The starting design was a 119-residue nanobody against phosphoribosylpyrophosphate synthetase from Bacteroidota, seated with all three CDR loops and part of its framework on the target.

Target sequence: MEKTNMDSLVTVLAAVEKLGFQSQFEVNGKNLVSLKTDQHFLSTEVKIAHYYRFEGESSPDDSSIMYAIECNTGEKGTLIDGYGPSANLETANFITTVNSIKK

Starting nanobody: EVQLVESGGGVVQPGGSLRLSCAASGSISSFLWMYWYRQAAGIERELIATINDDGSAQYVDSVKGRFTISRDNSENTMYLQMNSLRAEDTGLYYCAANRFLEDDFETYWGQGTLVTVSS

Modelled complex:
Amino acid sequence: MEKTNMDSLVTVLAAVEKLGFQSQFEVNGKNLVSLKTDQHFLSTEVKIAHYYRFEGESSPDDSSIMYAIECNTGEKGTLIDGYGPSANLETANFITTVNSIKK
Amino acid sequence: EVQLVESGGGVVQPGGSLRLSCAASGSISSFLWMYWYRQAAGIERELIATINDDGSAQYVDSVKGRFTISRDNSENTMYLQMNSLRAEDTGLYYCAANRFLEDDFETYWGQGTLVTVSS
């Protein structure tokens, strides 16, 4: 999904979890880390299946983004970040390198 | 299919300024994020600035306050204004951009433009 989502983050998270995206990920350096399994993944080992944008309740500057990610091991989960001034640069760097053809 | 081409690199003295451009062969309005990276000799390519589709920008500490990223969707071009340049800013500067196209998340890279800061 490429548009701003009208549903809440909690509602969308519940929906994607029903589709099997049940792990929670974070970026640490150049790796995606599963909080469920403690496994580490390089950006070449994952695929972004969907993304969802959410506007902040008080301001667009509080916007967030959720990525639904599939790992090459079959593990599926979500990565949540700010979208705008609150965005995390390590996450941006990781996302840039996913499915990169000519690094 | 989009190609990115950087330009504006050159030789400049410390304290000088340069403006880099990243021209796209197609519309950039669908890109989620656009990026500037730089690569000094012998070092891995490092992210230095990013800008999202609503114009919000982020910078690494080493360039914050000196560099400004911007994008102009009507010209299909992203820019990097570099002020107060230092010798350590020398390197090959790349632009990158990503979007979600027909269920595929893809990242595009330019070929780079060289910036040399030397006295």
């Amino acid at each position: 999904m490429e548009k701003t989502n009208m549903d809440s983050l909690v509602t969308v998270l519940a929906a994607v979890e029903k589709l099997g995206f049940q792990s929670q990920f974070e970026v640490n350096g150049k790796n995606l880390v599963s909080l469920k399994t403690d496994q580490h993944f390089l950006s070449t080992e994952v695929k972004i299946a969907h993304y969802y944008r959410f506007e902040g309740e008080s301001s667009p500057d509080d916007s967030s983004i959720m990525y639904a990610i599939e790992c090459n091991t079959g593990e599926k989960g979500t990565l949540i970040d700010g979208y705008g001034p609150s965005a995390n640069l390590e996450t941006a760097n990781f996302i840039t390198t996913v499915n990169s053809i000519k690094k | 299919e989009v190609q990115l081409v950087e330009s504006g690199g050159g030789v400049v003295q410390p304290g000088g300024s340069l403006r880099l451009s990243c021209a796209a062969s197609g519309s950039i309005s669908s890109f989620l994020w656009m990026y500037w990276y730089r690569q000094a000799a012998g070092i891995e390519r490092e992210l230095i600035a990013t800008i999202n589709d609503d114009g919000s920008a982020q910078y690494v500490d080493s360039v914050k306050g000196r560099f400004t990223i911007s994008r102009d969707n009507s010209e299909n071009t992203m820019y990097l204004q570099m002020n107060s340049l230092r010798a350590e800013d020398t390197g090959l500067y790349y632009c990158a951009a990503n979007r979600f196209l027909e269920d595929d998340f893809e990242t595009y890279w330019g070929q780079g433009t060289l910036v040399t800061v030397s006295s």

All structures and outcomes here are model predictions, and experiments might show something different. Numbering is sequential along each chain, and residues belong to the binder unless assigned to the target.

Leu32 and Trp33 of CDR1 and Asn52 and Asp53 of CDR2 gathered around target Tyr83. In CDR3, Phe100 lay across a target strand, and Phe105 reached between that strand and a helix. Framework residues Tyr37, Leu47 and Trp109 met the same helix, while Glu44 paired with target Lys30.

## Candidate 1: position 58

The glutamine 58 to tyrosine mutant looked like a large step backward in predicted binding. This CDR2 glutamine had hydrogen-bonded to the backbone of target Gly84 and Pro85. The variant could not be placed reliably, perhaps because a rigid ring fits that loop poorly.

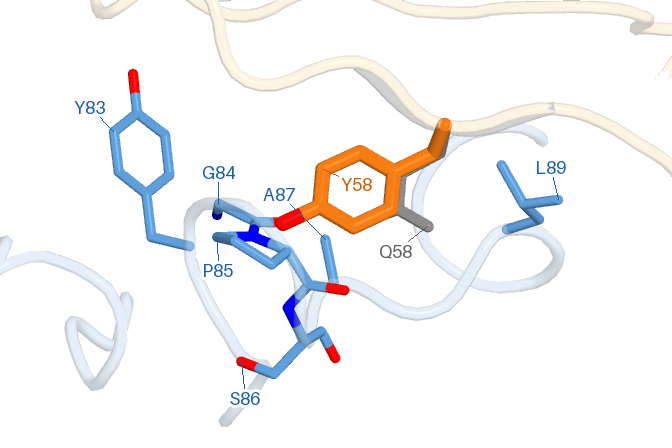
Glutamine 58 (gray) to tyrosine (orange) is overlaid on the parent's pose, with target Gly84, Pro85 and Leu89 in blue. In every panel, a dashed line is a polar contact in that particular model; the text goes by what most predictions agree on, which may be fewer bonds.

## Candidate 2: position 105

The phenylalanine 105 to valine variant was a far worse predicted binder than the parent sequence. The ring had rested on target Ile48 and Ile95. No dependable pose emerged, and valine is probably too short to bridge them.

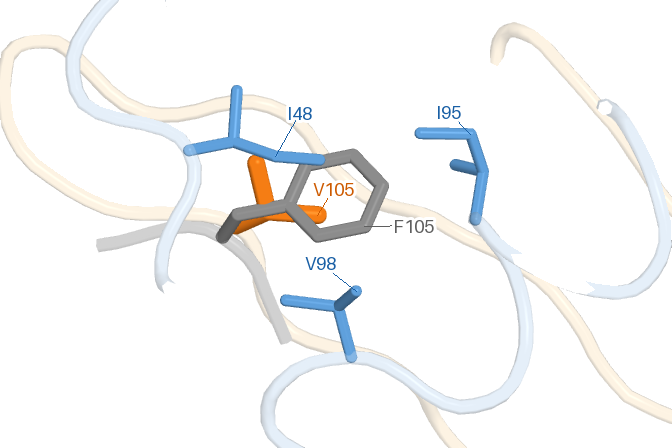
Phenylalanine 105 to valine is shown beside target Ile48, Ile95 and Val98.

## Candidate 3: positions 32 and 53

For leucine 32 to serine with aspartate 53 to lysine, the computed result was a large loss of binding. Leucine had covered target Tyr51 and Tyr83, and aspartate had formed a salt bridge with target Arg53. The pose became uncertain; lost hydrophobic surface, charge reversal or both could be responsible.

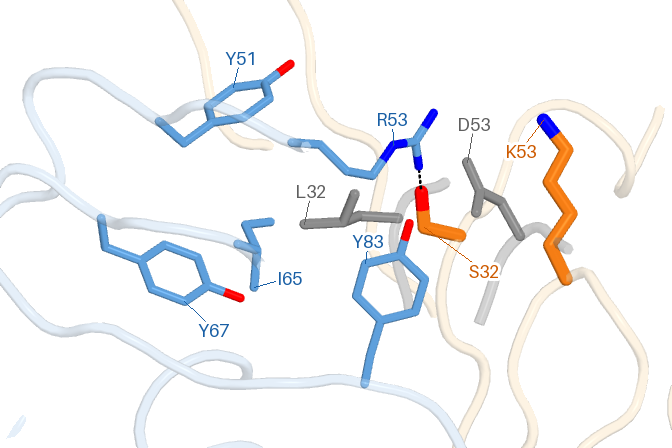
Leucine 32 to serine and aspartate 53 to lysine appear with target Tyr51, Arg53 and Tyr83.

## Candidate 4: position 32

Relative to the parent sequence, leucine 32 to isoleucine weakened the predicted association. Branching nearer the backbone may have disturbed the fit against target Tyr51 and Tyr83 in this background, but there was no trustworthy pose to check.

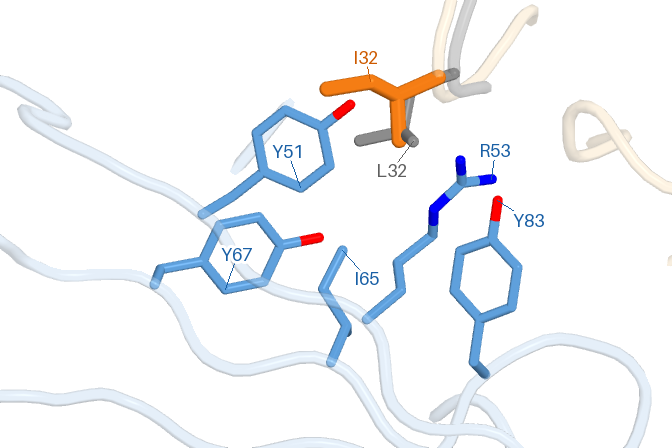
Leucine 32 to isoleucine is shown near target Tyr51 and Tyr83.

## Candidate 5: positions 103 and 107

Aspartate 103 to glycine with threonine 107 to asparagine honestly looked like a wash in the predictions. In CDR3, position 103 made no lasting contact either way. Asn107 kept threonine's hydrogen bonds to the backbone of target Thr96 and Val98 and added one to target Ile95, but some packing slipped elsewhere. Neither substitution was kept.

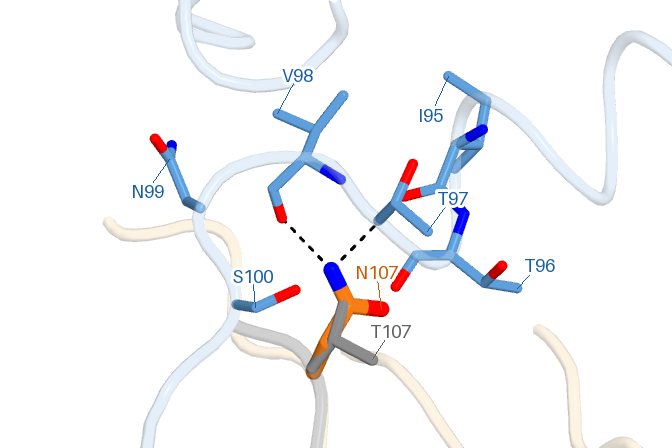
Threonine 107 to asparagine appears with target Ile95, Thr96 and Val98.

## Candidate 6: positions 54 and 56

The variant combining aspartate 54 to tyrosine and serine 56 to glycine was a better predicted binder than the parent sequence. Aspartate had lacked a steady partner, whereas tyrosine lay against target Glu55 and Tyr83. Glycine largely gave up serine's contact with target Gly84, and Trp33 gained a hydrogen bond to target Tyr67. Added aromatic surface or a more flexible CDR2 could have helped. Both substitutions were carried forward.

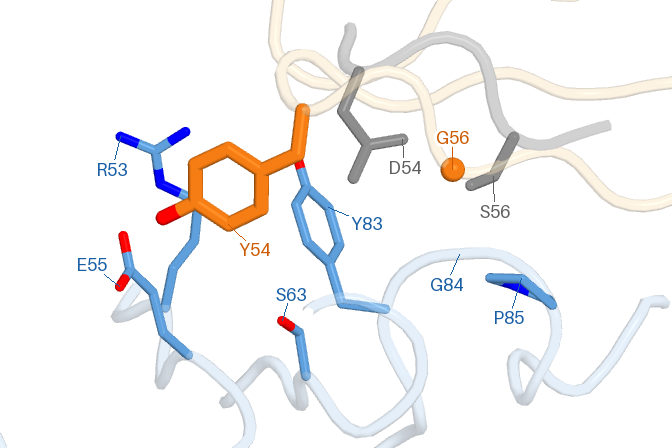
Aspartate 54 to tyrosine and serine 56 to glycine appear with target Glu55, Tyr83 and Gly84.

## Candidate 7: positions 100 and 105

For phenylalanine 100 to aspartate with phenylalanine 105 to tryptophan, the result was a loss in modelled binding. Phe100 had spanned target Ile48 through Tyr51; aspartate held only Tyr51 of that stretch, while gaining a salt bridge to target Arg53. Tryptophan reached target Tyr51 and Tyr67 but lost the backbone hydrogen bond to target Asn99. The new contacts apparently did not repay the losses.

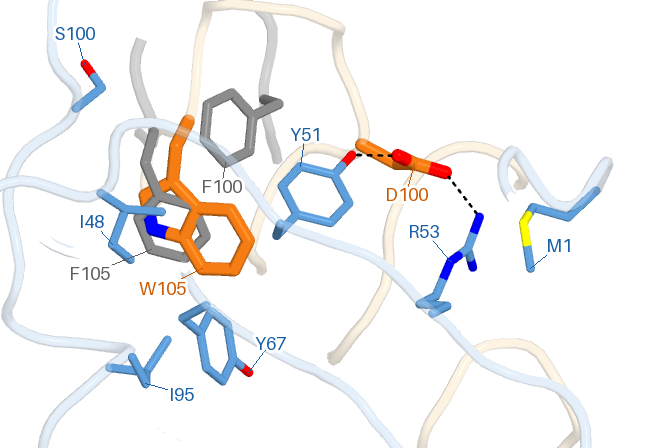
Phenylalanine 100 to aspartate and phenylalanine 105 to tryptophan appear with target Ile48, Tyr51 and Arg53.

## Candidate 8: positions 53 and 56

Aspartate 53 to proline with glycine 56 to serine greatly weakened the predicted association and left no credible pose. Serine had been tolerated in the starting design, so suspicion fell on proline, which constrains the backbone and cannot pair with target Arg53.

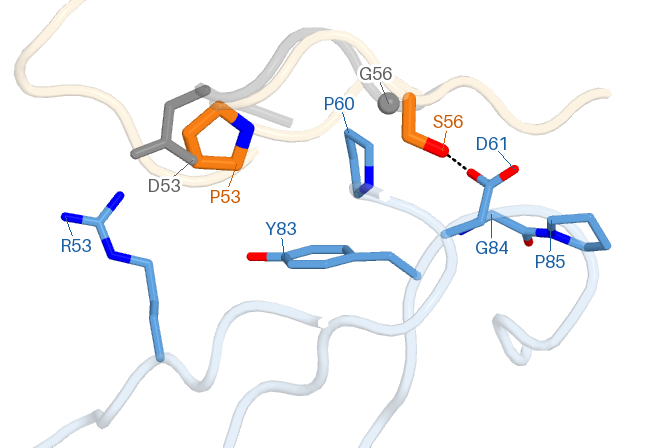
Aspartate 53 to proline and glycine 56 to serine appear with target Arg53, Tyr83 and Gly84.

## Candidate 9: positions 56 and 98

Glycine 56 to isoleucine with asparagine 98 to leucine looked like a draw in predicted binding. Glancing contacts became fuller ones: Ile56 on target Gly84 and Pro85, and Leu98 in CDR3 on target Ile95 and Thr96. However, Trp33 and Tyr35 lost contacts, possibly cancelling any benefit. The pair was not kept.

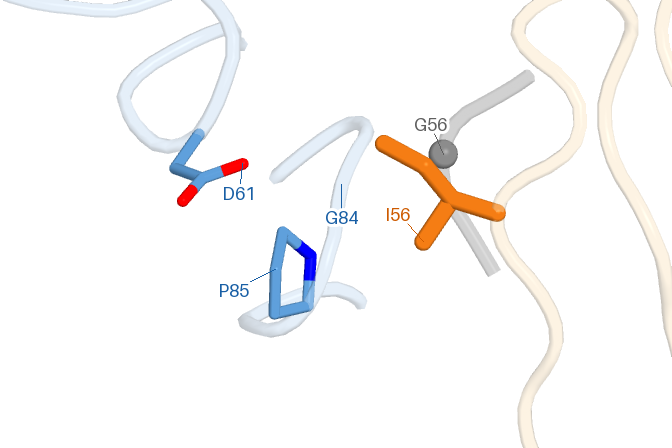
Glycine 56 to isoleucine is shown beside target Asp61, Gly84 and Pro85.

## Candidate 10: position 100

The phenylalanine 100 to arginine variant was a worse predicted binder than the parent sequence. Arginine still touched target Tyr51 but left target Ile48, Ala49 and His50. It also brought positive charge near target Arg53, probably compounding the lost packing.

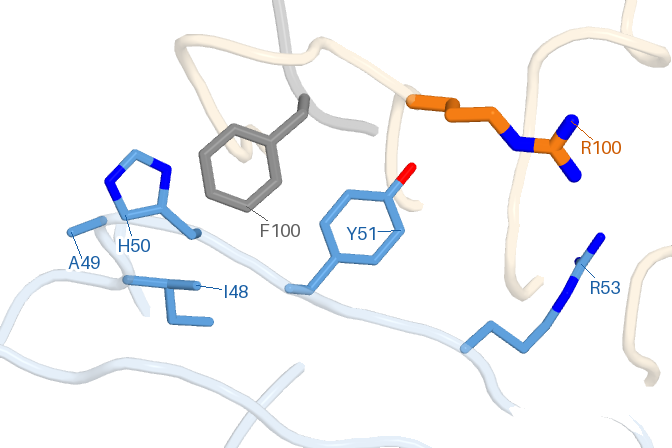
Phenylalanine 100 to arginine appears with target Ile48, Tyr51 and Arg53.

## Candidate 11: position 58

For glutamine 58 to lysine, the result was a gain in predicted binding. Lysine kept the packing against target Pro85 and Leu89 and the hydrogen bond to the backbone of target Ala87, adding another to that of Pro85. A flexible donor seems to suit these carbonyls better than tyrosine did. Lys58 joined the parent sequence.

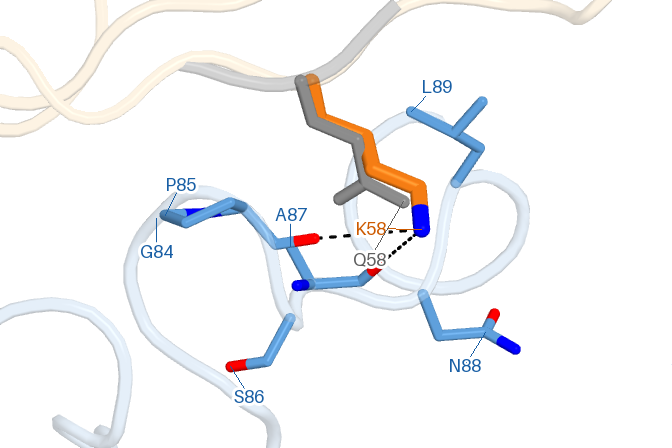
Glutamine 58 to lysine is shown beside target Pro85, Ala87 and Leu89.

## Candidate 12: position 32

Relative to the parent sequence, leucine 32 to lysine sharply weakened the modelled association. Leucine had nestled among target Tyr51, Arg53, Ile65 and Tyr83. No reliable placement remained, plausibly because this largely hydrophobic site beside an arginine disfavors positive charge.

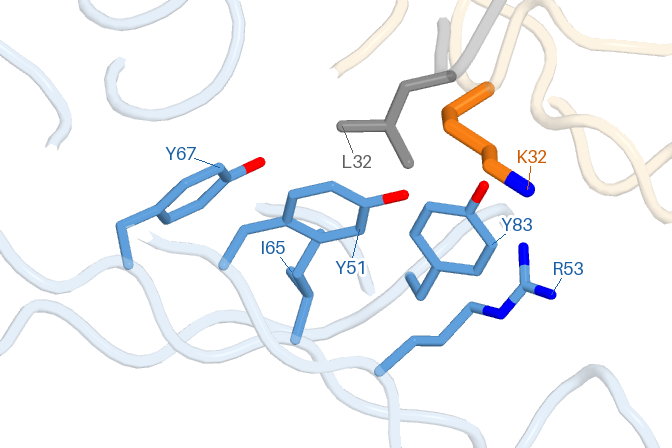
Leucine 32 to lysine appears with target Tyr51, Arg53, Ile65 and Tyr83.

## Candidate 13: position 53

The aspartate 53 to leucine mutant looked like a major setback in predicted binding, and its pose was unresolved. Leucine can supply neither the salt bridge to target Arg53 nor the hydrogen bond to target Tyr83, suggesting that these polar contacts mattered greatly.

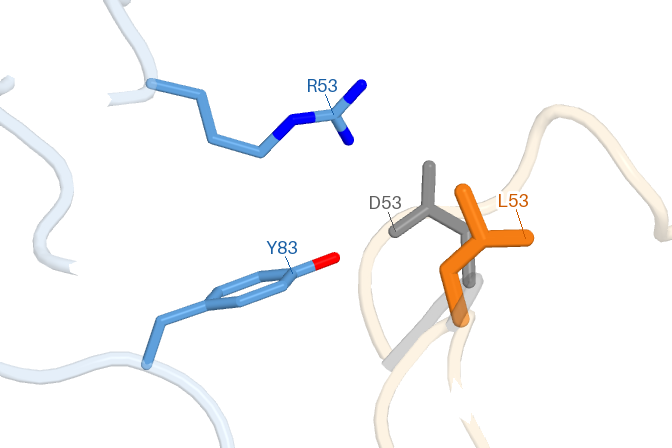
Aspartate 53 to leucine is shown beside target Arg53 and Tyr83.

## Candidate 14: positions 52 and 107

The variant with asparagine 52 to arginine and threonine 107 to histidine was a far worse predicted binder. The original residues had hydrogen-bonded to the backbone of target Tyr83 and Thr96, respectively. Either larger replacement might have crowded its site, but no convincing pose was available to tell.

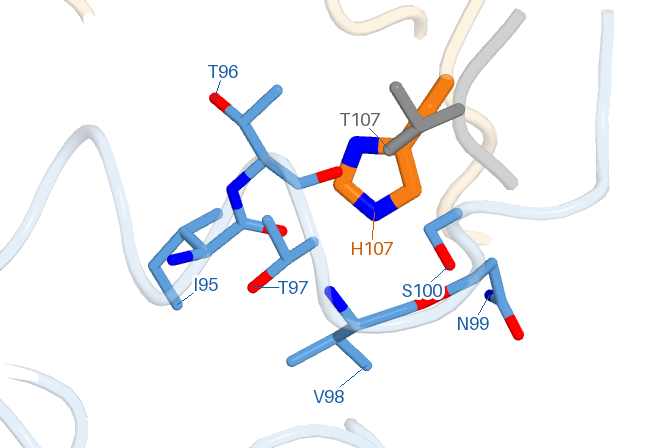
Threonine 107 to histidine appears with target Thr96, Val98 and Asn99.

## Candidate 15: positions 56 and 100

For glycine 56 to glutamine with phenylalanine 100 to isoleucine, the computed result was a large binding loss. Glutamine settled against target Gly84 and Pro85, while isoleucine retained only Tyr51 of the target strand. Leu32 and Trp33 also lost contacts, suggesting a wider disturbance that could not be assigned to either substitution.

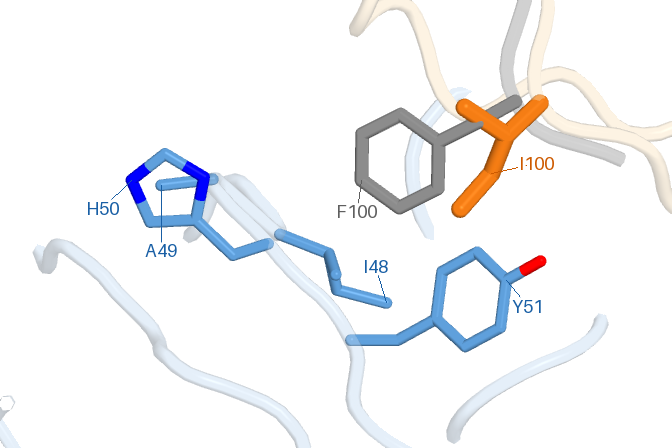
Phenylalanine 100 to isoleucine is shown along target Ile48 through Tyr51.

## Candidate 16: positions 57 and 105

Alanine 57 to threonine with phenylalanine 105 to leucine greatly weakened the predicted association. Position 57 only grazed the target either way. Leu105 left target Ile48 and Ile95 for Val98, and CDR1 contacts loosened. The earlier valine result made the missing ring the likelier cause.

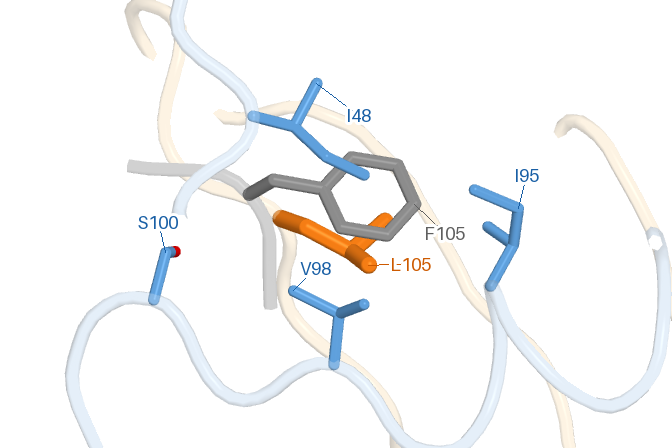
Phenylalanine 105 to leucine appears with target Ile48, Ile95 and Val98.

## Candidate 17: position 56

The glycine 56 to glutamate mutant looked like a long step backward in modelled binding. Glycine had only brushed target Gly84 and Pro85; glutamate leaned on Pro85 and approached target Asp61. Since isoleucine had been tolerated in a pair, charge repulsion seemed likelier than bulk alone.

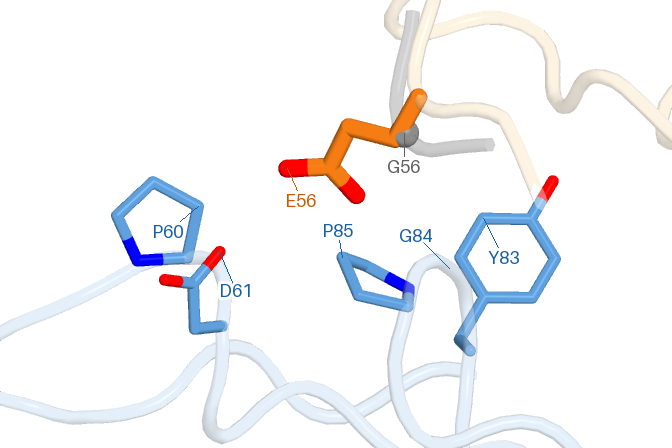
Glycine 56 to glutamate is shown near target Asp61 and Pro85.

## Candidate 18: positions 32 and 59

The variant with leucine 32 to isoleucine and tyrosine 59 to methionine was a better predicted binder than the parent sequence, and both substitutions were kept. Ile32 held target Tyr51 and Tyr83 but released target Arg53 and Ile65. Position 59 in CDR2 merely skimmed target Leu89 before and after. These contacts did not explain the gain. Isoleucine alone had hurt the starting design, so Met59 or the intervening substitutions may have mattered.

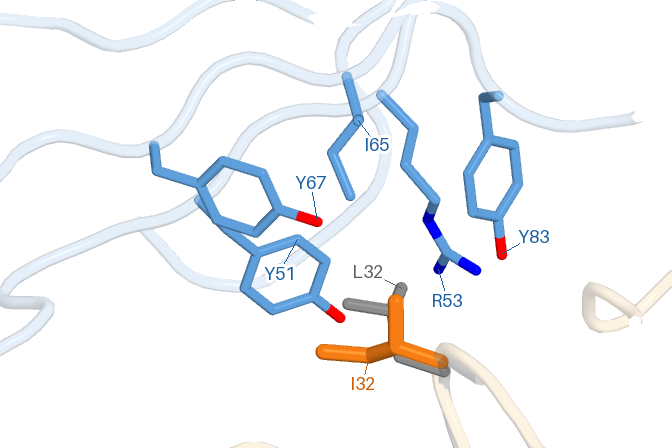
Leucine 32 to isoleucine appears with target Tyr51, Arg53, Ile65 and Tyr83.

## The resulting design

Candidate 18 was the best overall, with far better predicted binding than the start. It carried Ile32, Tyr54, Gly56, Lys58 and Met59.

Final sequence: EVQLVESGGGVVQPGGSLRLSCAASGSISSFIWMYWYRQAAGIERELIATINDYGGAKMVDSVKGRFTISRDNSENTMYLQMNSLRAEDTGLYYCAANRFLEDDFETYWGQGTLVTVSS

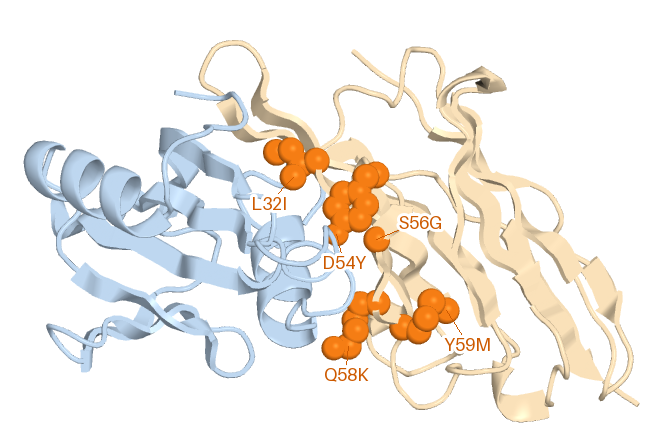
The whole final complex shows the target in pale blue, the binder in pale orange and side chains differing from the start as orange spheres.

The predictions favored a binder that surrounds target Tyr83 and covers the neighboring strand and helix. That meant aspartate at 53 to engage target Arg53 and Tyr83, an aliphatic residue at 32 (leucine or isoleucine, depending on context), and phenylalanines at 100 and 105. They also favored lysine at 58 for the target's backbone carbonyls, and Tyr54 with Gly56 as a pair. Small polar side chains appeared to suit 52 and 107, though these positions were never varied alone.

The predictions argued against positive charge near target Arg53, negative charge at 56 near target Asp61, tyrosine at 58, and removing either phenylalanine ring from CDR3. Added contacts at one position often came with losses elsewhere, so each substitution is best judged across the whole interface.